# Design review: a minibinder against Nudix hydrolase DR_1025

The starting design is a 79-residue, three-helix minibinder that lays its first helix across the strands and helices of DR_1025, a Nudix hydrolase from Deinococcus radiodurans. All structures and outcomes here come from computation, and none has been measured in an assay.

Target sequence: MEHDERTHVPVELRAAGVVLLNERGDILLVQEKGIPGHPEKAGLWHIPSGAVEDGENPQDAAVREACEETGLRVRPVKFLGAYLGRFPDGVLILRHVWLAEPEPGQTLAPAFTDEIAEASFVSREDFAQLYAAGQIRMYQTKLFYADALREKGFPALPV

Starting design: SNFPDEELEQHILYFINKILFAKANMDDPDEKKEYEEAIEMYKEFVKSLSPSQKKKAAEVLEEFSELFPVKELLELLQQ

On binder helix 1, Glu7, Gln10, His11, Tyr14 and Lys18 meet a helical patch that includes target Tyr131, Tyr139, Gln140, Leu143 and Asp147, while binder Asn17 and Phe21 reach the strands. Helix 2 touches target Lys78 and Arg150. Helix 3 and the following loop cover target Val9, Pro10, Leu84 and Arg86. Each variant is compared with the baseline, the best design so far.

## 1. Position 64

When phenylalanine 64 is changed to glutamine, the predicted complex is slightly weaker. Phe64, on binder helix 3, rests against target Leu84 and Arg86, whereas the polar glutamine finds no lasting partner. The salt bridges from binder Glu9 and Glu63 to Arg86 also disappear, so the ring may help organize this corner. Phe64 stays.

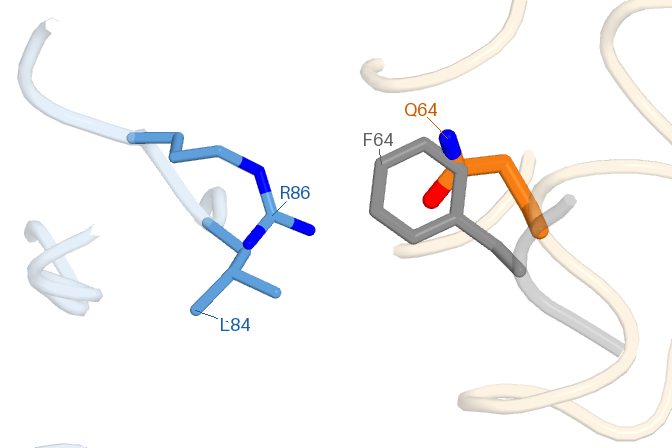
Phenylalanine 64 (gray) to glutamine (orange), with target Leu84 and Arg86 (blue). Only one of the repeated predictions is pictured each time, with dashes for its possible hydrogen bonds; only those that persist from model to model count as bonds in the text.

## 2. Position 17

Here asparagine 17 to valine keeps predicted binding about steady. This helix 1 position still touches target Ala82 and Tyr83, and valine adds Leu84 and Leu94. Salt bridges to target Arg86 and Asp147 are lost elsewhere, perhaps offsetting the extra nonpolar contact. The change is not kept.

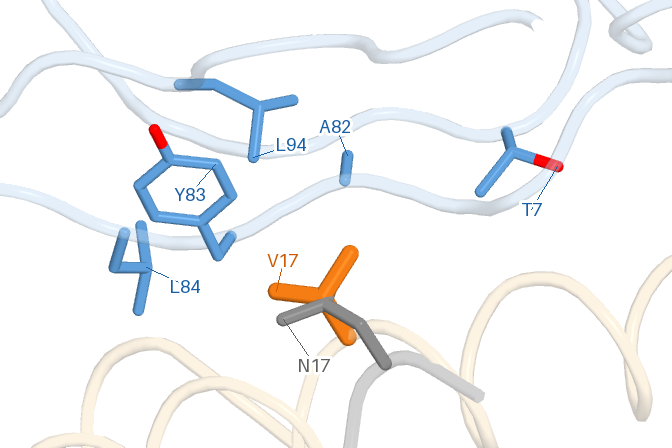
Asparagine 17 to valine, with target Ala82, Tyr83, Leu84 and Leu94.

## 3. Positions 13, 25 and 68

Leucine 13 to tryptophan, asparagine 25 to glutamine and phenylalanine 68 to methionine: a large predicted impairment. In the baseline, binder Leu13 grazes target Leu84 and Gln140, Asn25 hydrogen-bonds to target Arg6, and Phe68 covers target Val9 and Leu84. The variant cannot be placed reliably. Tryptophan may be too bulky here, but its effect is not isolated, and the baseline stands.

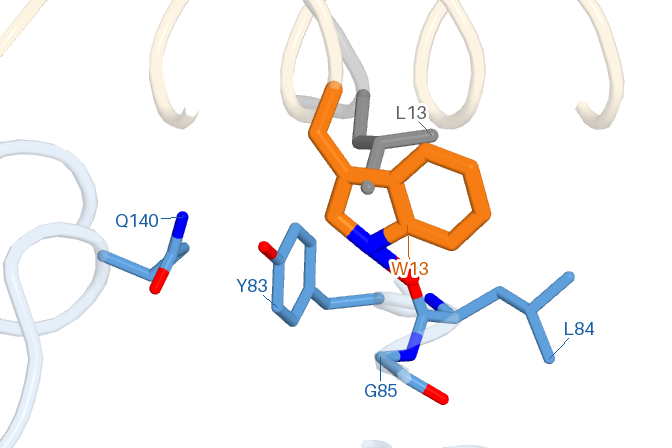
Leucine 13 to tryptophan, with target Tyr83, Leu84, Gly85 and Gln140.

## 4. Positions 9, 64 and 67

With glutamate 9 to aspartate, phenylalanine 64 to methionine and leucine 67 to phenylalanine, the design is expected to bind far worse. The original residues supply a salt bridge to target Arg86 and packing against target Leu84, Arg86 and Pro10. No dependable arrangement emerges to show which change does the harm, and all are dropped.

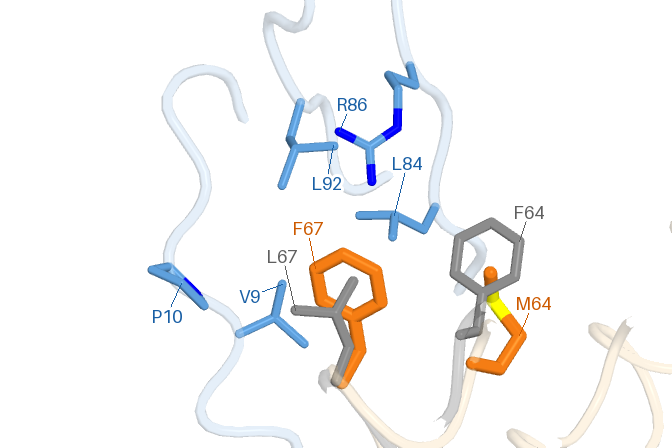
Leucine 67 to phenylalanine and phenylalanine 64 to methionine, with target Pro10, Leu84 and Arg86.

## 5. Positions 7, 34 and 64

After glutamate 7 to tyrosine, glutamate 34 to glycine and phenylalanine 64 to tyrosine, modelled engagement of the target wanes. Binder Tyr7 keeps target Tyr139 but loses Tyr131, and Gly34 gives up the salt bridge to target Lys78. Binder Tyr64 leaves target Leu84 and hydrogen-bonds to Arg86, which loses its salt bridges to the binder. Any of these losses could contribute, and the baseline is unchanged.

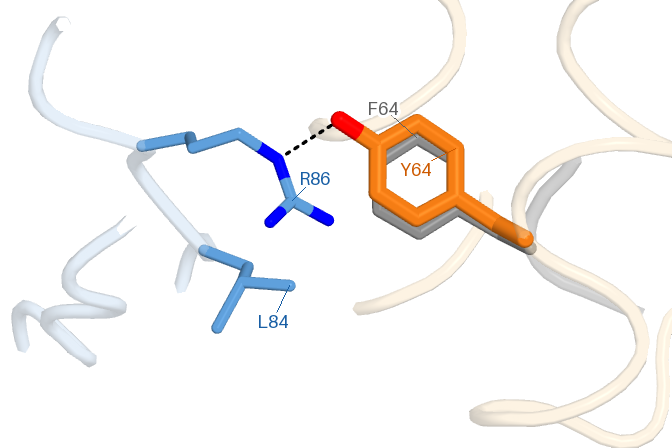
Phenylalanine 64 to tyrosine, with target Leu84 and Arg86.

## 6. Position 63

When glutamate 63 is changed to aspartate, the computed complex is about as tight as before. The shorter acid on helix 3 no longer reaches target Arg86, although binder Glu9 still does. The lost bridge therefore looks dispensable, or is offset by new packing from binder Phe21 and Glu34. Glu63 remains.

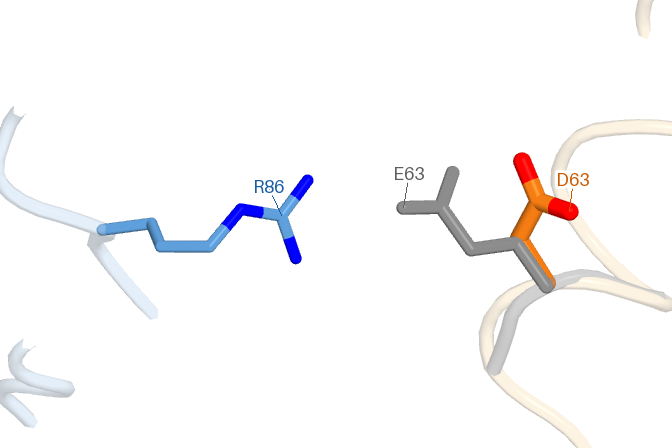
Glutamate 63 to aspartate, with target Arg86.

## 7. Position 41

Here methionine 41 to arginine raises predicted binding. Met41, on binder helix 2, lies against target Arg150. The replacement puts a positive charge near that same arginine, which would ordinarily repel it, and binder Asn25 loses its hydrogen bond to target Arg6. These contacts do not explain the gain. Arg41 enters the baseline.

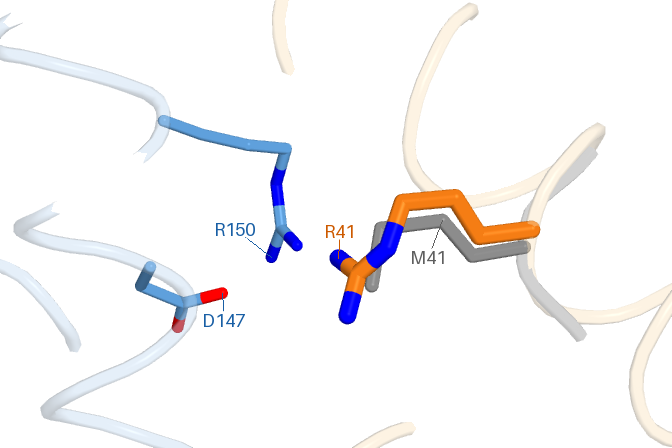
Methionine 41 to arginine, with target Asp147 and Arg150.

## 8. Position 18

Lysine 18 to glutamate: a large predicted impairment. From helix 1, the lysine forms a salt bridge with target Asp147 and a hydrogen bond to the backbone of target Leu80. The variant has no trustworthy placement, but a likely cause is that glutamate cannot donate that bond and would set one acid against another. Lys18 is retained.

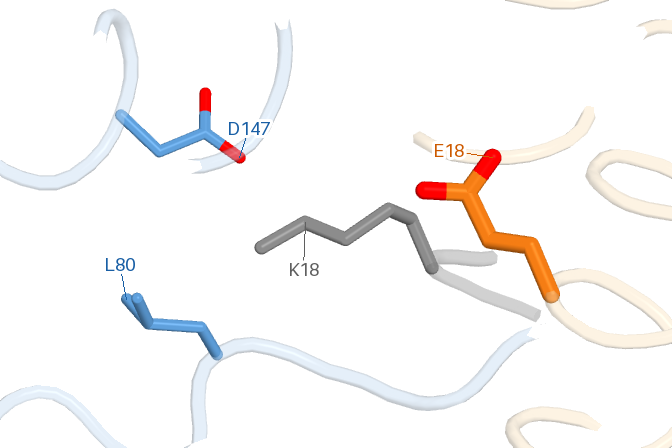
Lysine 18 to glutamate, with target Leu80 and Asp147.

## 9. Positions 3, 27 and 31

With phenylalanine 3 to leucine, aspartate 27 to glutamate and glutamate 31 to methionine, the design is predicted to bind better. Leu3, in the binder's opening loop, settles against target Tyr139, where Phe3 had no stable contact. Loop position 27 and helix 2 position 31 have no steady target partner before or after. The leucine is a plausible contributor but is not tested alone. All three changes are carried forward.

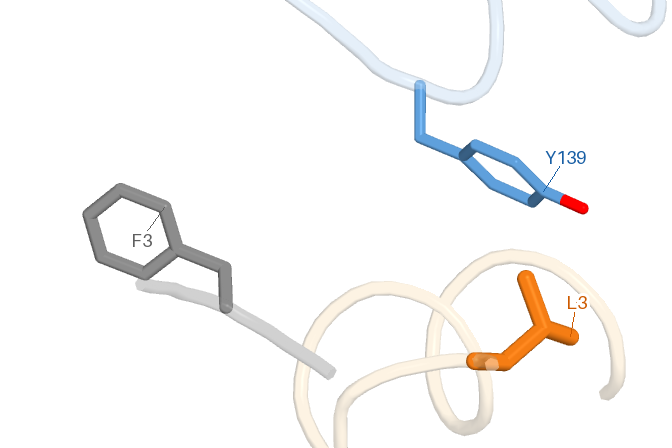
Phenylalanine 3 to leucine near target Tyr139, with the old binder overlaid on the new pose.

## 10. Positions 13, 27 and 64

After leucine 13 to tyrosine, glutamate 27 to tyrosine and phenylalanine 64 to glutamine, computed engagement weakens. Binder Tyr13 only brushes target Tyr83, Leu84 and Gln140, and Tyr27 finds no partner. Gln64 keeps little of the ring's contact with target Leu84, consistent with variant 1. A salt bridge that the current baseline makes from binder Arg41 to target Asp147 is also lost. None of the changes is kept.

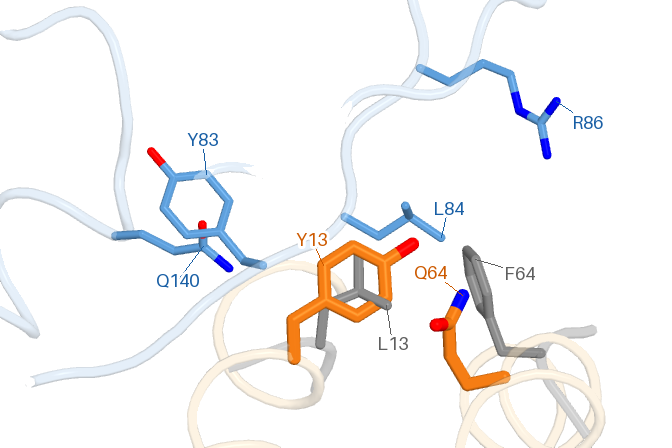
Leucine 13 to tyrosine and phenylalanine 64 to glutamine, with target Tyr83, Leu84, Arg86 and Gln140.

## 11. Position 11

When histidine 11 is changed to tryptophan, the predicted complex is far tighter. Both rings sit against target Tyr139 and Leu143. Histidine hydrogen-bonds to Tyr139, while tryptophan bonds to that residue's backbone and to target Tyr131. Nearby on helix 1, binder Glu6 and Glu7 gain packing against these tyrosines, although Leu3 loses its contact. The larger ring probably fills this aromatic patch better. Trp11 joins the baseline.

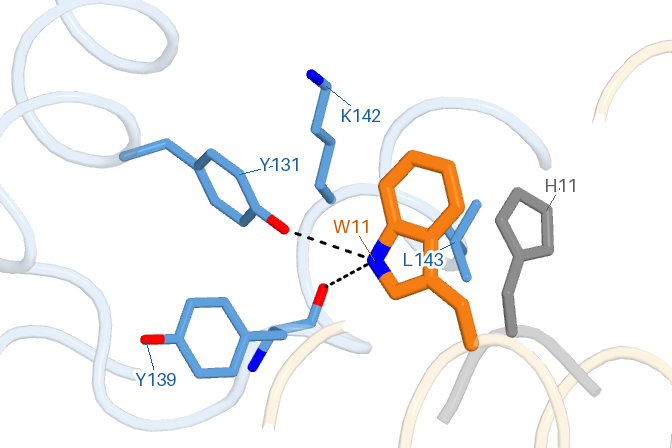
Histidine 11 to tryptophan, with target Tyr131, Tyr139, Lys142 and Leu143.

## 12. Positions 10, 17 and 30

Here glutamine 10 to glutamate, asparagine 17 to histidine and aspartate 30 to glutamate sharply lower predicted binding. Binder Glu10 loses part of glutamine's hold on target Gln140, plausibly because an acid cannot donate the amide's hydrogen bonds. His17 trades target Tyr83 for Ala82, Leu84 and Leu94, and position 30 stays out of contact. The binder shifts, and Trp11 loses its bond to target Tyr131. No single cause can be assigned, and the baseline holds.

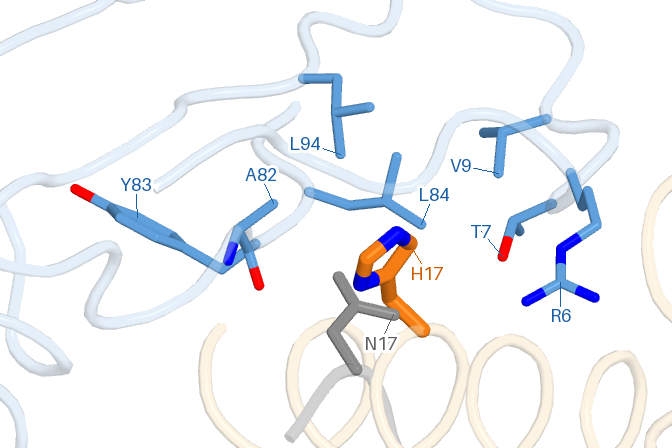
Asparagine 17 to histidine, with target Ala82, Tyr83, Leu84 and Leu94.

## 13. Positions 10, 13 and 14

Glutamine 10 to threonine, leucine 13 to glutamine and tyrosine 14 to valine: a severe predicted impairment. In the baseline, Gln10 grips target Tyr139 and Gln140, and Leu13 touches target Leu84. Tyr14 nestles among target Tyr83, Gln140, Leu143 and Phe144 while hydrogen-bonding to Asp147. The variant's placement is uncertain, but short, branched threonine and valine could both remove contact and destabilize helix 1. The changes are discarded.

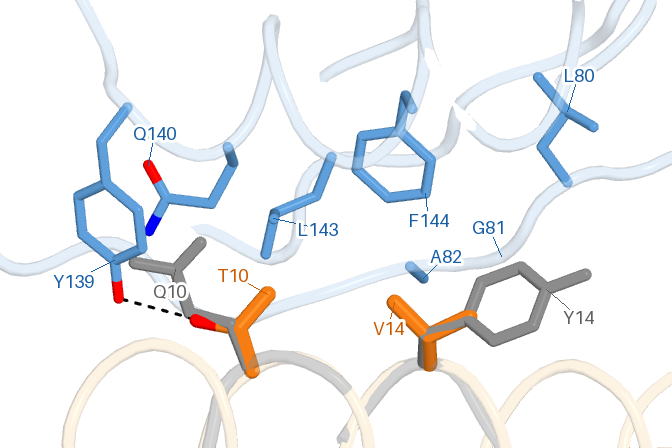
Tyrosine 14 to valine and glutamine 10 to threonine near target Tyr139, Gln140, Leu143 and Phe144, with the old binder overlaid on the new pose.

## 14. Position 6

After glutamate 6 to tryptophan, modelled engagement falls steeply. Glu6 lies against target Tyr139 near the start of binder helix 1. Another large ring might crowd a patch that Trp11 already occupies, though without a reliable structure this is conjecture. Glu6 stays.

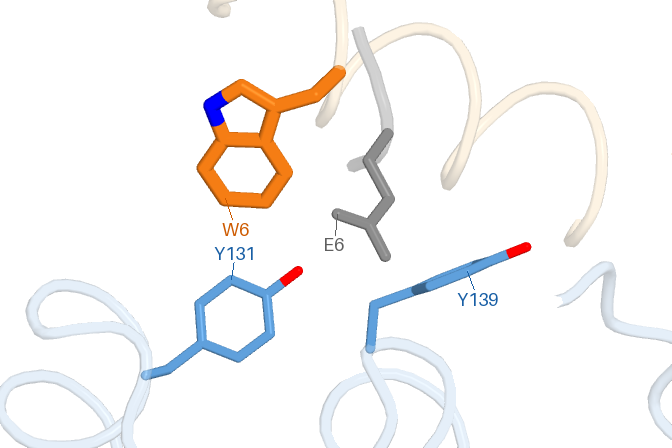
Glutamate 6 to tryptophan, with target Tyr131 and Tyr139.

## 15. Positions 11, 17 and 29

When tryptophan 11 to histidine, asparagine 17 to proline and proline 29 to glutamate are introduced, the predicted complex is slightly weaker. His11 keeps target Tyr139 and Leu143 but loses the bond to Tyr131. Pro17 touches target Ala82 as well as Tyr83, and position 29 makes no steady contact. The penalty is mild given variant 11 and proline's tendency to disrupt helices; a new backbone hydrogen bond between binder Leu13 and target Leu84 may compensate. The baseline is retained.

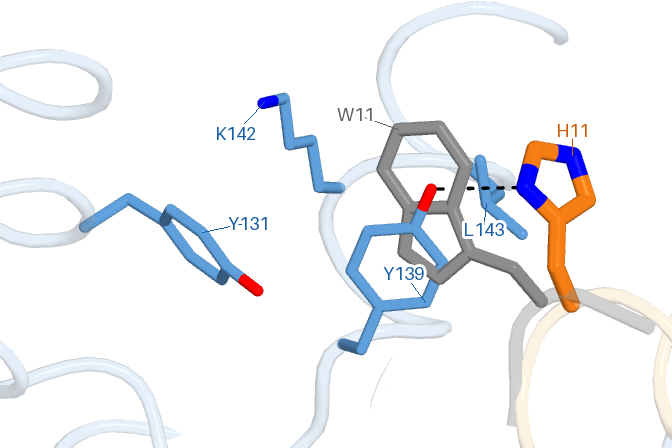
Tryptophan 11 to histidine, with target Tyr131, Tyr139, Lys142 and Leu143.

## 16. Position 68

Here phenylalanine 68 to methionine leaves expected binding about level. This loop position keeps target Leu84 and exchanges target Thr7 and Val9 for Arg6, so a flexible nonpolar chain seems an adequate substitute. That points toward the other changes as the problem in variant 3, although the baseline differs. Phe68 remains.

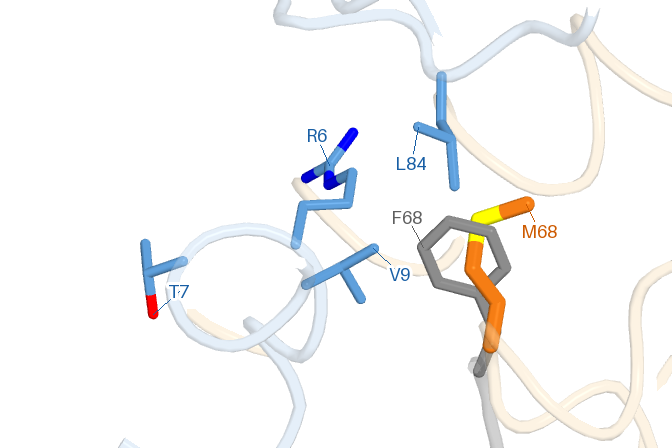
Phenylalanine 68 to methionine, with target Arg6, Thr7, Val9 and Leu84.

## 17. Position 17

Asparagine 17 to leucine: a predicted impairment. Leucine adds target Ala82 and Leu84 to the existing Tyr83 contact. Further along the helix, however, Glu6 leaves target Tyr139, Glu9 loses its bridge to target Arg86, and Gln10 loses its bond to the backbone of target Gln140. As with valine, extra packing here seems to cost contacts elsewhere. Asn17 stays.

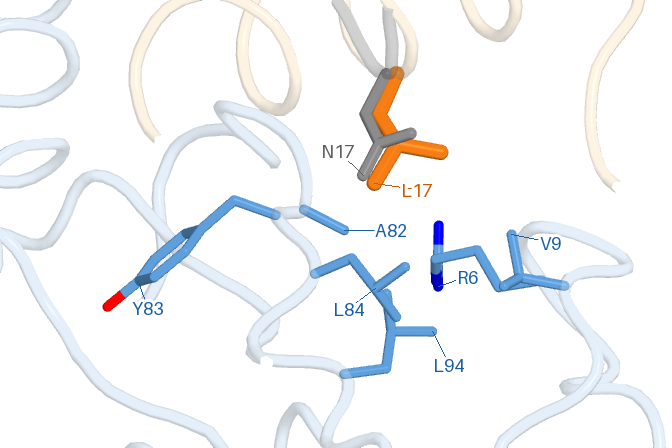
Asparagine 17 to leucine, with target Ala82, Tyr83 and Leu84.

## The resulting design

The best design is variant 11, which is predicted to bind far better than the start and has a confidently modelled interface. It carries phenylalanine 3 to leucine, histidine 11 to tryptophan, aspartate 27 to glutamate, glutamate 31 to methionine and methionine 41 to arginine.

Final design: SNLPDEELEQWILYFINKILFAKANMEDPDMKKEYEEAIERYKEFVKSLSPSQKKKAAEVLEEFSELFPVKELLELLQQ

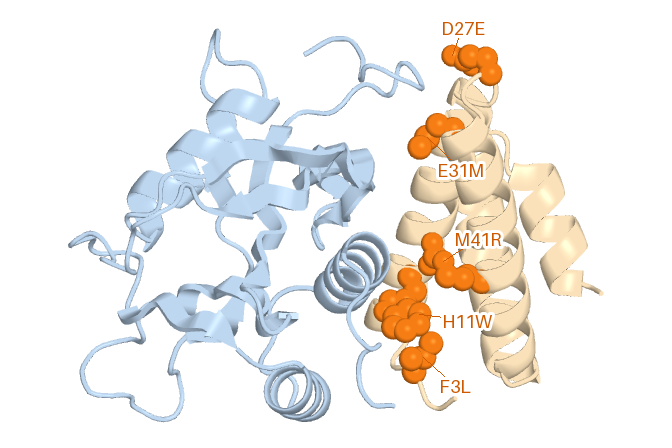
The whole final complex, with the target pale blue, the binder pale orange and side chains that differ from the start as orange spheres.

## What this target wants

The predictions favor an interface carried by binder helix 1. The clearest preferences are tryptophan at position 11, against target Tyr131, Tyr139 and Leu143, and a positive side chain at 18, facing target Asp147. An amide at 10 and a hydrogen-bonding aromatic at 14 also look central, though both are changed only in combinations.

Around that helix, the predictions favor arginine at binder position 41, which pairs with target Asp147 in the final model, and phenylalanine at 64, over target Leu84 and Arg86. Position 68 accepts phenylalanine or methionine. Acids at 9 and 63 pair with Arg86, and the one at 63 can be shortened at little predicted cost.

The changes to avoid are an acid at binder position 18, tryptophan at 6, leucine at 17 and, more mildly, glutamine at 64. Large aromatic or polar replacements for Leu13 appear only in combinations that fare worse, so they also warrant caution. Added nonpolar contact alone does not ensure a predicted gain, particularly when it costs the hydrogen bonds and salt bridges along helix 1.